Designing a minibinder for a bacterial DUF2267 protein

The target was a bacterial DUF2267 domain-containing protein, or possibly one domain of it. Its site was a largely nonpolar surface formed by helices and adjoining loops.

Target sequence: MHELVRRVSENIGISTDTADTALRIVLNFLDRDGPSDKVHELAEKLGLTDFLSAAPSGGGGLFAGLGGLVGGGAMAAFTQLSSAGLDMGEIQGLTREFVDYAREHAGSDLVDDIVGAIPGLEQFV

Starting binder, 90 residues: SPKFDKKVRKAQKELVKKLIKILKKYKKKLENKDDSDSEITKGLILLIEILIRELNKLLKSLKNGGDLDDILTKIVMIIIMAAGIGKAIN

The predicted pose of the binder on its target:
């Protein structure tokens, strides 16, 4: 079990299975809507490359349609996370834990580059 | 101040109720479209249903003395998403 999965599960109070699914949804969203090169670099630095190679179990094909809208990728990610069983408070906590861990292990410059490259992402962090 | 908090809580309740009404109107408009089976339309309807569920939770939290700063943060996120939905069904 990856350290970030445990950290998310403990700090926001969700099961490790839910935390694993949620982190896969987040990384898949970043890879799909963001700079894929930088997202793969991030995943490698975090030890999460397997999360990018696996299909999300929590409804990964659910909302290709929302991804066609400006800012729709973040709305699709929110919908996928909610469908996986996270409420708004848990999604907010997950986002905070992910960003904190990413900055700690991969550096703020890489994280800022990824966040800045995705239209509307700051609205959901 | 308890008097200020009471006024903010009342305003947040009214805002949550208005957002629920707006999202219900958006859902009806989407359900009545000829392309209601499109993936974009299905995604928007599901998102609206999730947001209405979250707004009902916020309404209960407001009635039960929930933390006003936490509730405001969630209201703002929902307003942003509702605006995006409105633009998409334009």
């Amino acid at each position: 079990m990856h350290e970030l999965v445990r950290r998310v599960s403990e700090n926001i109070g969700i099961s490790t299975d839910t935390a694993d699914t949620a982190l896969r949804i987040v990384l898949n969203f970043l890879d799909r809507d963001g700079p894929s090169d930088k997202v793969h670099e991030l995943a490698e630095k975090l030890g999460l490359t397997d999360f990018l190679s696996a299909a999300p179990s929590g409804g990964g094909g659910l909302f290709a349609g929302l991804g066609g809208l400006v800012g729709g990728g973040a709305m699709a990610a929110f919908t996928q996370l909610s469908s996986a069983g996270l409420d708004m408070g848990e999604i907010q906590g997950l986002t905070r834990e992910f960003v904190d861990y990413a900055r700690e292990h991969a550096g703020s410059d890489l994280v800022d580059d990824i966040v800045g490259a995705i239209p509307g992402l700051e609205q959901f962090v | 101040s308890p008097k200020f908090d009471k006024k903010v809580r009342k305003a947040q309740k009214e805002l949550v109720k208005k957002l629920i009404k707006i999202l219900k109107k958006y859902k009806k408009k989407l359900e009545n479209k000829d392309d209601s089976d499109s993936e974009i339309t299905k995604g928007l309807i599901l998102l609206i249903e999730i947001l209405i569920r979250e707004l009902n939770k916020l309404l209960k939290s407001l009635k039960n003395g929930g933390d006003l700063d936490d509730i405001l943060t969630k209201i703002v996120m929902i307003i942003i998403m509702a605006a995006g939905i409105g633009k998409a069904i334009n």

The binder's second and third helices faced the target's Leu66, Leu69, Met75, Phe78, Met88 and Phe124, near its polar Ser82, Asp87, Gln92 and Gln123. All structures and binding outcomes were computed, and none was measured. Each trial made replacements in the parent sequence, meaning the best binder up to that point.

The first trial was Glu54Asp + Met77Phe. Both original residues touched the target's Met88, and Met77 also reached Gln92 and Phe124. Judged against the parent sequence, the pair left predicted binding about the same and was not kept. Phe77 traded target Gln92 for Phe78, while the binder's Met81 moved off Phe78 and Phe124 onto Met75, so gains and losses may have cancelled.

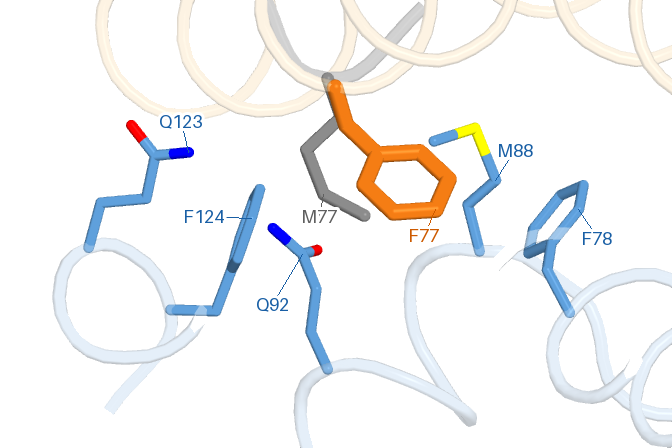
Met77Phe near Phe78, Met88, Gln92 and Phe124, with the old side chain gray, the new one orange and target residues blue. Here and below, any dashes link polar atoms that lie close in one sampled model; the text follows the consensus of the predictions, so the two can differ.

Ile80Ser altered a residue that rested against the target's Gln123. Its predicted effect on binding was favorable, and it entered the parent sequence. Ser80 formed a hydrogen bond with Gln123, and the binder's Met81 gained contact with target Met75. A small hydroxyl side chain plausibly suited the glutamine's amide better than a hydrocarbon did.

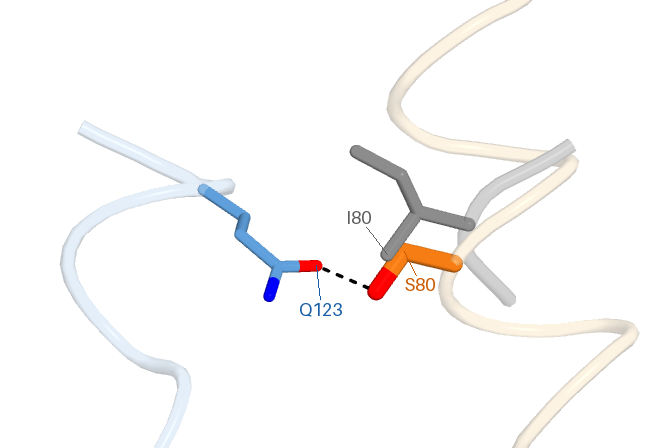
Ile80Ser beside the target's Gln123.

Leu44Ser + Leu47Tyr changed leucines that lay on the target's Leu66 and on its Met75 and Phe78, respectively. Our model suggested that this greatly hindered recognition. Ser44 only grazed Leu66, Tyr47 kept the leucine's partners, and the binder's Ser80 lost its hydrogen bond. Either lost nonpolar bulk or a hydroxyl in an oily patch could have been responsible.

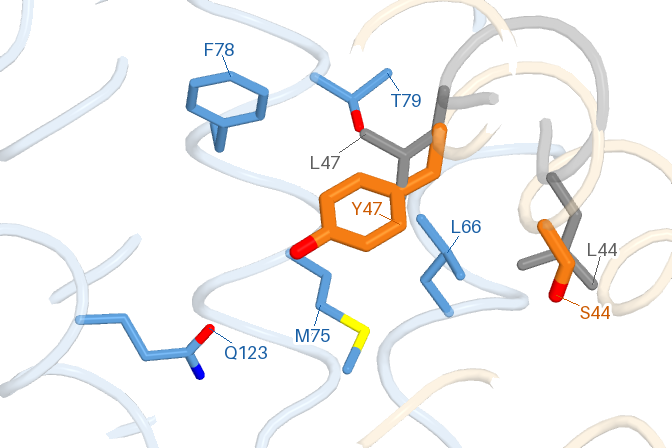
Leu44Ser + Leu47Tyr with the target's Leu66, Met75 and Phe78.

Next came Ile40Val + Asp70Glu + Gly84Glu + Ile85Arg. Ile40 sat against the target's Gly65, Asp70 brushed Gln92, and the other two brushed Met75. Relative to the parent sequence, predicted binding was greatly diminished. The binder settled into a different pose, with none of the new residues in steady contact. Charges introduced near Met75 were a possible cause, though they were not tested separately.

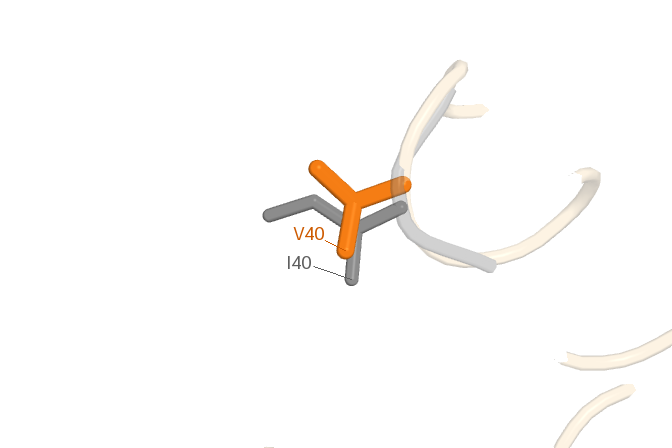
Ile40Val, with the old binder superimposed on the new pose and no target residue near enough to draw.

Ile40Leu alone revisited the contact with the target's Gly65. The computed effect on binding was essentially null, and the parent sequence stood. Leu40 kept Gly65 and also reached Leu66, but this exchange between similar side chains apparently added little.

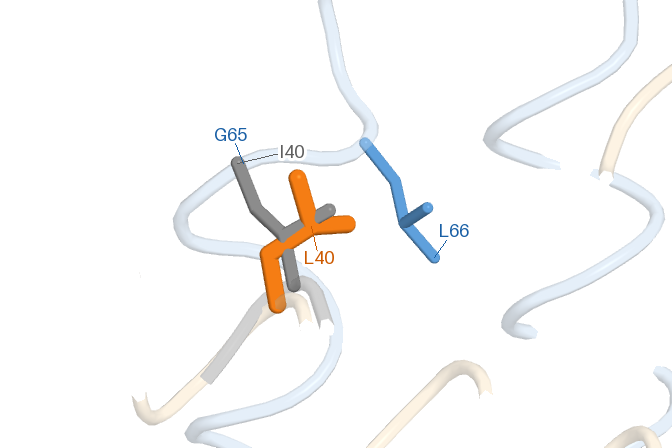
Ile40Leu beside the target's Gly65 and Leu66.

The following trial was Arg53His + Glu54Arg + Met77Phe + Ser80Ala. Arg53 grazed the target's Ser82, Glu54 touched Met88, Met77 touched Met88 and Phe124, and Ser80 bonded to Gln123. The model indicated much poorer recognition. It could not place the binder reliably, so there were no new contacts to interpret. Reversing a charge and removing a hydroxyl were both candidate causes.

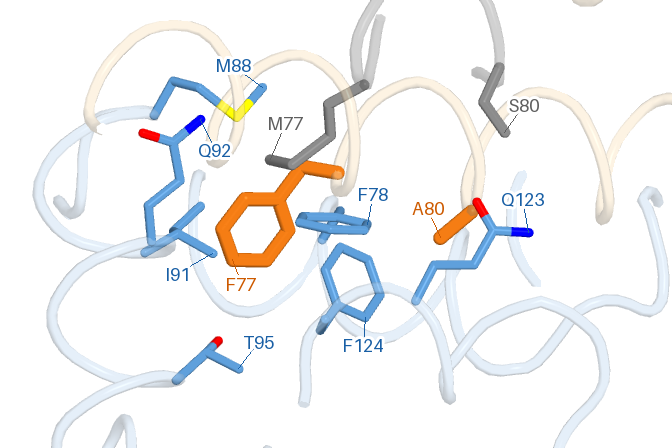
Met77Phe and Ser80Ala with the target's Phe78, Met88, Gln123 and Phe124.

Ile50Glu replaced a side chain nestled against the target's Phe78, Thr79 and Ser82. Compared with the parent sequence, it conferred far weaker predicted binding. No dependable pose emerged. A carboxylate beside Phe78 would probably have had to shed water with no positive partner to compensate.

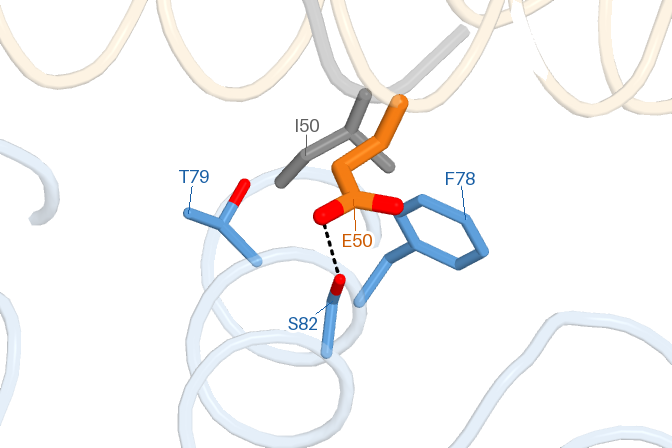
Ile50Glu with the target's Phe78, Thr79 and Ser82.

Leu44Arg + Leu47Gly + Ile50Ser + Lys57Ala changed three residues covering the target's Leu66, Met75, Phe78, Thr79 and Ser82, and a lysine that skimmed Asp87. The predicted effect on binding was strongly unfavorable. Arg44 hydrogen-bonded to the target's Gly65 backbone and Ser50 to Ser82, but Gly47 made little contact and Ala57 nothing steady. The new hydrogen bonds seemingly could not repay the lost hydrophobic packing.

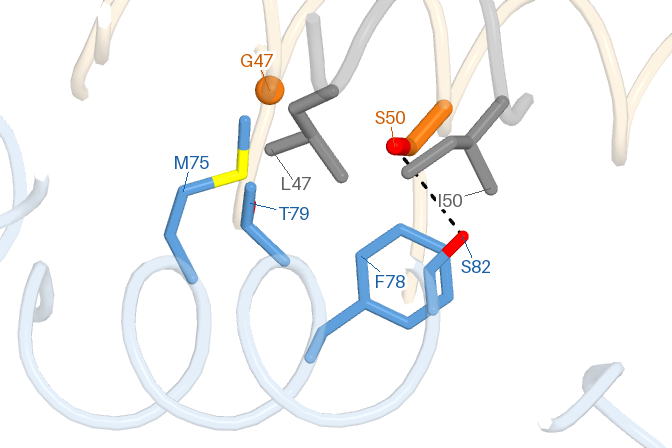
Leu47Gly and Ile50Ser with the target's Met75, Phe78, Thr79 and Ser82.

Ile85Gln involved a residue only lightly touching the target's Met75. Our model suggested that it severely hindered recognition. Gln85 actually lay more firmly on Met75, although binder Lys74 lost target Gln92 and binder Ala88 lost target Leu69. The contacts did not fully explain so large a drop; isoleucine may have helped to position the helix.

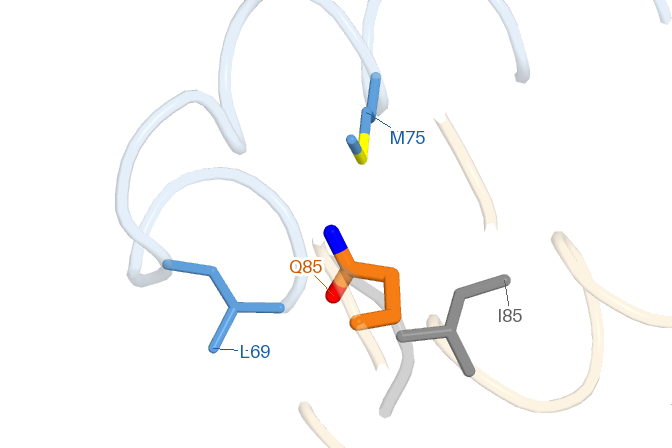
Ile85Gln near the target's Leu69 and Met75.

Leu47Lys changed the leucine lying across the target's Met75 and Phe78. Against the parent sequence, predicted binding fell sharply. The binder's placement became uncertain, probably because a charged amine was poorly accommodated between those nonpolar side chains.

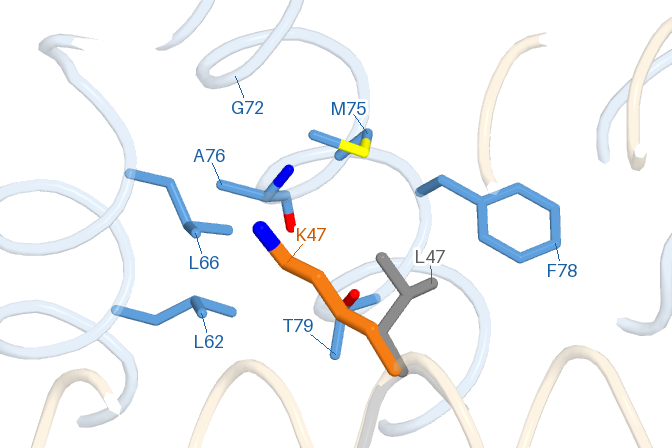
Leu47Lys superimposed on the earlier pose, near the target's Met75, Phe78 and Thr79.

In Ile50Phe + Ser80Lys, the isoleucine had contacted the target's Phe78, Thr79 and Ser82, and the serine had bonded to Gln123. The computed effect on binding was unfavorable. Phe50 lay toward Ser82, Asp87 and Met88, Lys80 hardly reached Gln123, and the binder's Leu47 and Leu51 both left target Phe78. Binder Lys57 gained a salt bridge to target Asp87, but binder Glu54 also approached that negative charge. Uncovering Phe78 and losing the hydrogen bond may both have cost something.

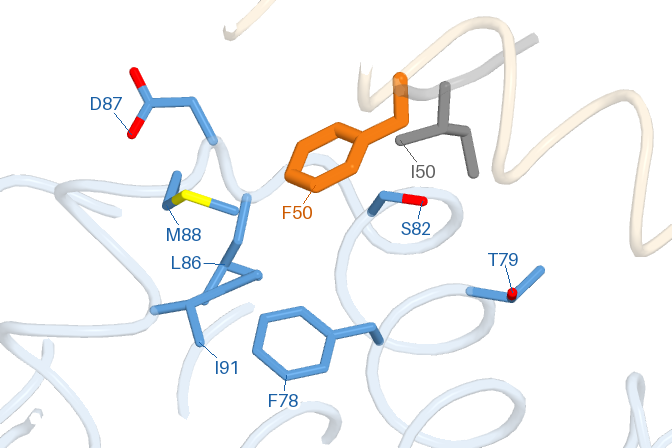
Ile50Phe with the target's Phe78, Ser82, Asp87 and Met88.

Then came Glu39Thr + Lys74Gln + Ile78Leu + Gly84Tyr. Glu39 and Gly84 grazed the target's Gly61 and Met75, respectively; Lys74 and Ile78 touched its Met88, and Lys74 also Gln92. The model pointed to much weaker recognition. Thr39 met target Ala64, Gln74 hydrogen-bonded to Gln92, Leu78 kept Met88, and Tyr84 covered Leu69 and Met75. However, binder Leu46 left target Thr79 and binder Ala88 left Leu69. The tyrosine might have wedged the surfaces apart, but the contacts gave no clear answer.

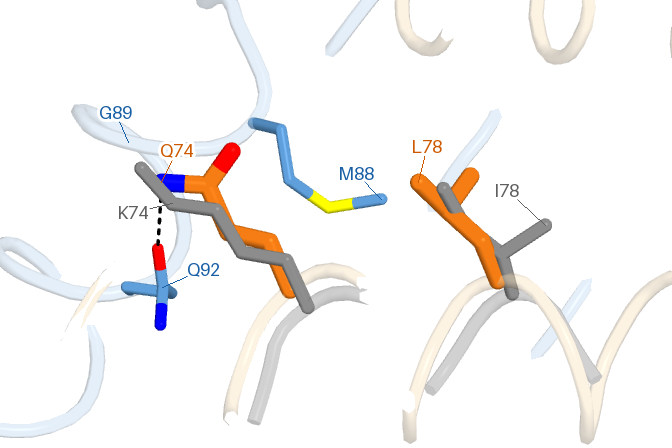
Lys74Gln and Ile78Leu with the target's Met88, Gly89 and Gln92.

Ala88Phe enlarged a binder residue resting on the target's Leu69. Judged against the parent sequence, it made no appreciable change to predicted binding and was set aside. The ring found no partner beyond Leu69, suggesting that this edge offered room but little reward.

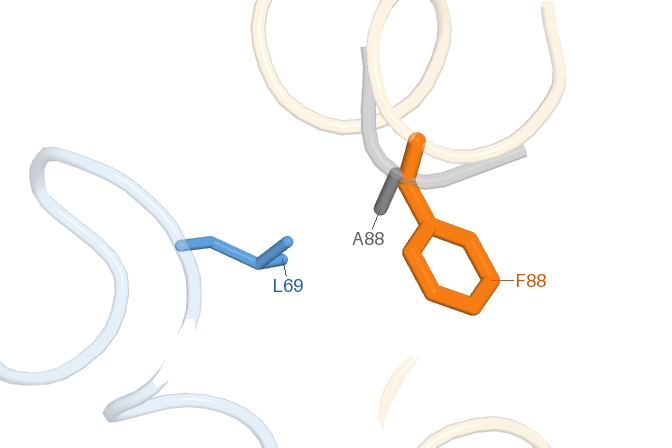
Ala88Phe beside the target's Leu69.

Lys74Met replaced the lysine stretched along the target's Met88 and Gln92. The predicted effect on binding was unfavorable. Methionine kept the same partners, so packing did not account for the decline. Lysine's charged tip may have suited the polar surroundings better.

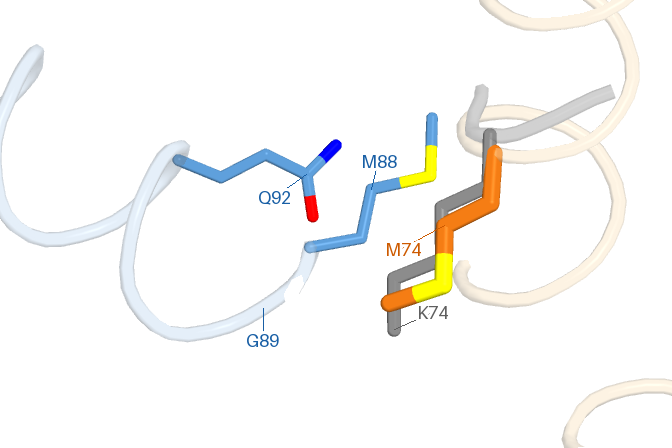
Lys74Met with the target's Met88, Gly89 and Gln92.

Leu47His + Lys74Gln + Ile78Tyr + Ala88Val spanned the interface. Leu47 touched the target's Met75 and Phe78, Lys74 its Met88 and Gln92, Ile78 its Met88, and Ala88 its Leu69. Our model suggested that recognition suffered greatly. No trustworthy pose was found. The result fitted the earlier losses at binder position 47, although histidine could not be singled out.

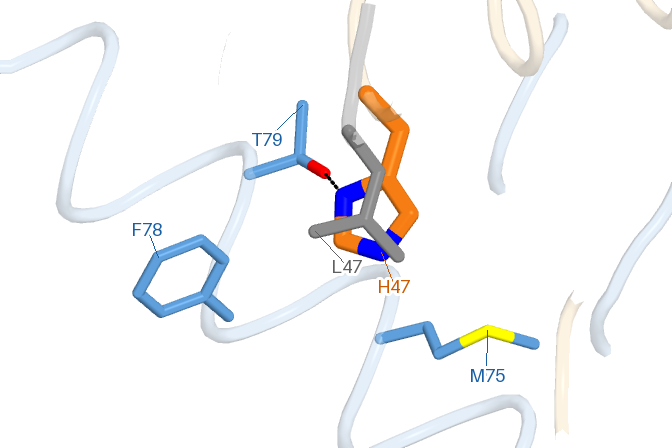
Leu47His with the target's Met75, Phe78 and Thr79.

In Glu39Ser + Arg53Asn + Glu54Gln + Ala88Phe, the first two originals skimmed the target's Gly61 and Ser82, and the others touched its Met88 and Leu69. Relative to the parent sequence, predicted binding was diminished. Ser39 reached target Leu62, Asn53 had no steady partner, and Gln54 and Phe88 kept the old contacts. Since Ala88Phe alone had been neutral, suspicion fell on removing the charged residues.

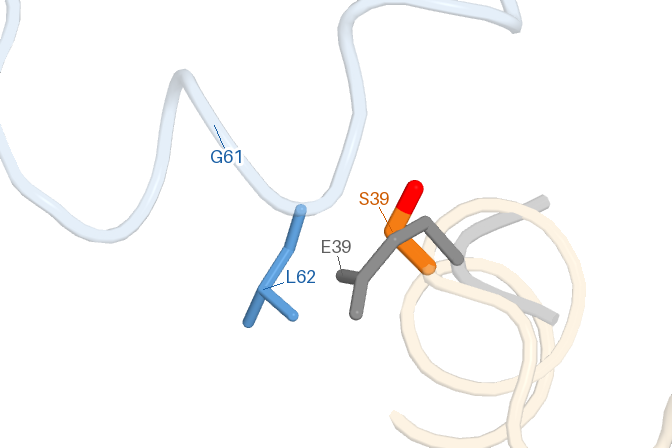
Glu39Ser near the target's Gly61 and Leu62.

Glu39Asp + Ile40Leu + Thr73Ser + Met77Ile followed. Glu39 and Thr73 lightly touched the target's Gly61 and Gln92, Ile40 lay on Gly65, and Met77 on Met88 and Phe124. The computed effect on binding was favorable, and all four joined the parent sequence. Asp39 settled against Gly61, Leu40 met Leu69, and Ile77 added Gln92 and Gln123 to methionine's partners. The binder's Ser73 and Lys74 both hydrogen-bonded to Gln92, while its Met81 lost Phe124. A closer fit around Gln92 was a plausible reason, but no single replacement could be credited.

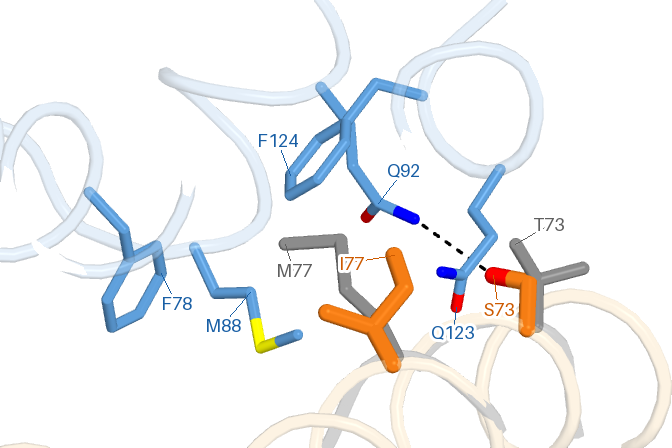
Thr73Ser and Met77Ile with the target's Met88, Gln92, Gln123 and Phe124.

Met81Phe + Gly84Thr changed a methionine lying on the target's Met75 and Phe78 and a glycine just within reach of Met75. The model suggested that the pair enhanced recognition, and both were retained. Phe81 kept those partners and recovered target Phe124, while Thr84 lay against Leu69 and Met75. An aromatic ring among aromatic neighbors and a modest side chain in place of glycine probably filled the interface better, though their contributions were not separated.

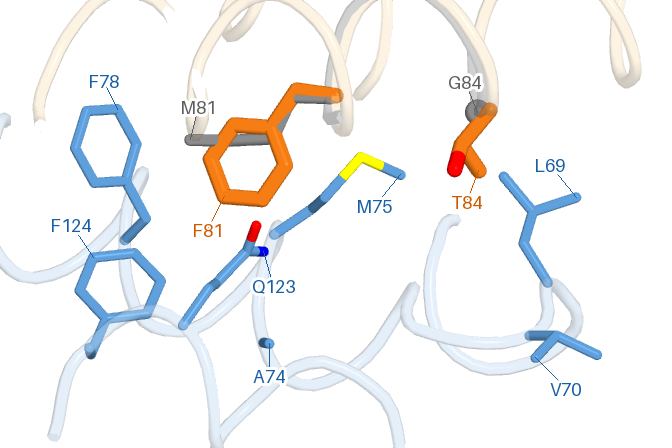
Met81Phe + Gly84Thr with the target's Leu69, Met75, Phe78 and Phe124.

That design was the best overall, carrying Glu39Asp + Ile40Leu + Thr73Ser + Met77Ile + Ile80Ser + Met81Phe + Gly84Thr. Its predicted binding was far better than the starting design's, and its interface was modelled with confidence.

Final binder: SPKFDKKVRKAQKELVKKLIKILKKYKKKLENKDDSDSDLTKGLILLIEILIRELNKLLKSLKNGGDLDDILSKIVIIISFAATIGKAIN

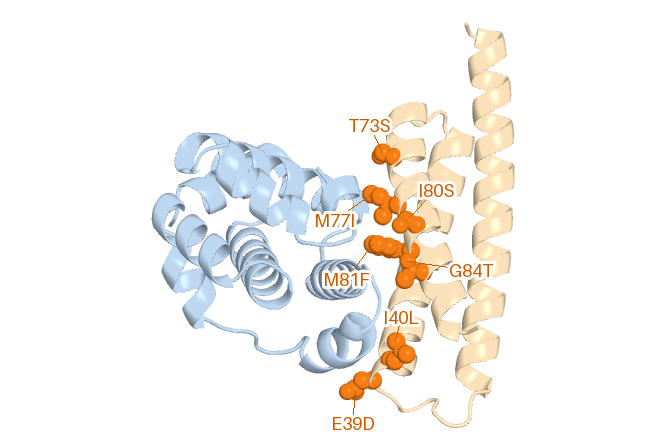
The final complex, with the target pale blue, the binder pale orange and side chains that differ from the start as orange spheres.

Taken together, the predictions favored a hydrophobic core over the target's Met75 and Phe78, supplied by the binder's Leu47, Ile50, Leu51 and Phe81. Around it, binder Leu40, Leu44 and Thr84 covered the target's Leu66 and Leu69 region, and Ile77 and Ile78 covered its Met88. At the polar rim, the favored design presented Ser73 and Lys74 to target Gln92, and Glu54 to the Met88 backbone. Serine was preferred to isoleucine at binder position 80, although its bond to Gln123 was not evident in the final model.

The predictions argued against charge at binder positions 47 and 50, and against giving up Ile85 for a polar residue or Lys74 for methionine. Extra bulk at binder position 88 brought no predicted benefit, and new hydrogen bonds did not rescue designs that had lost their nonpolar core.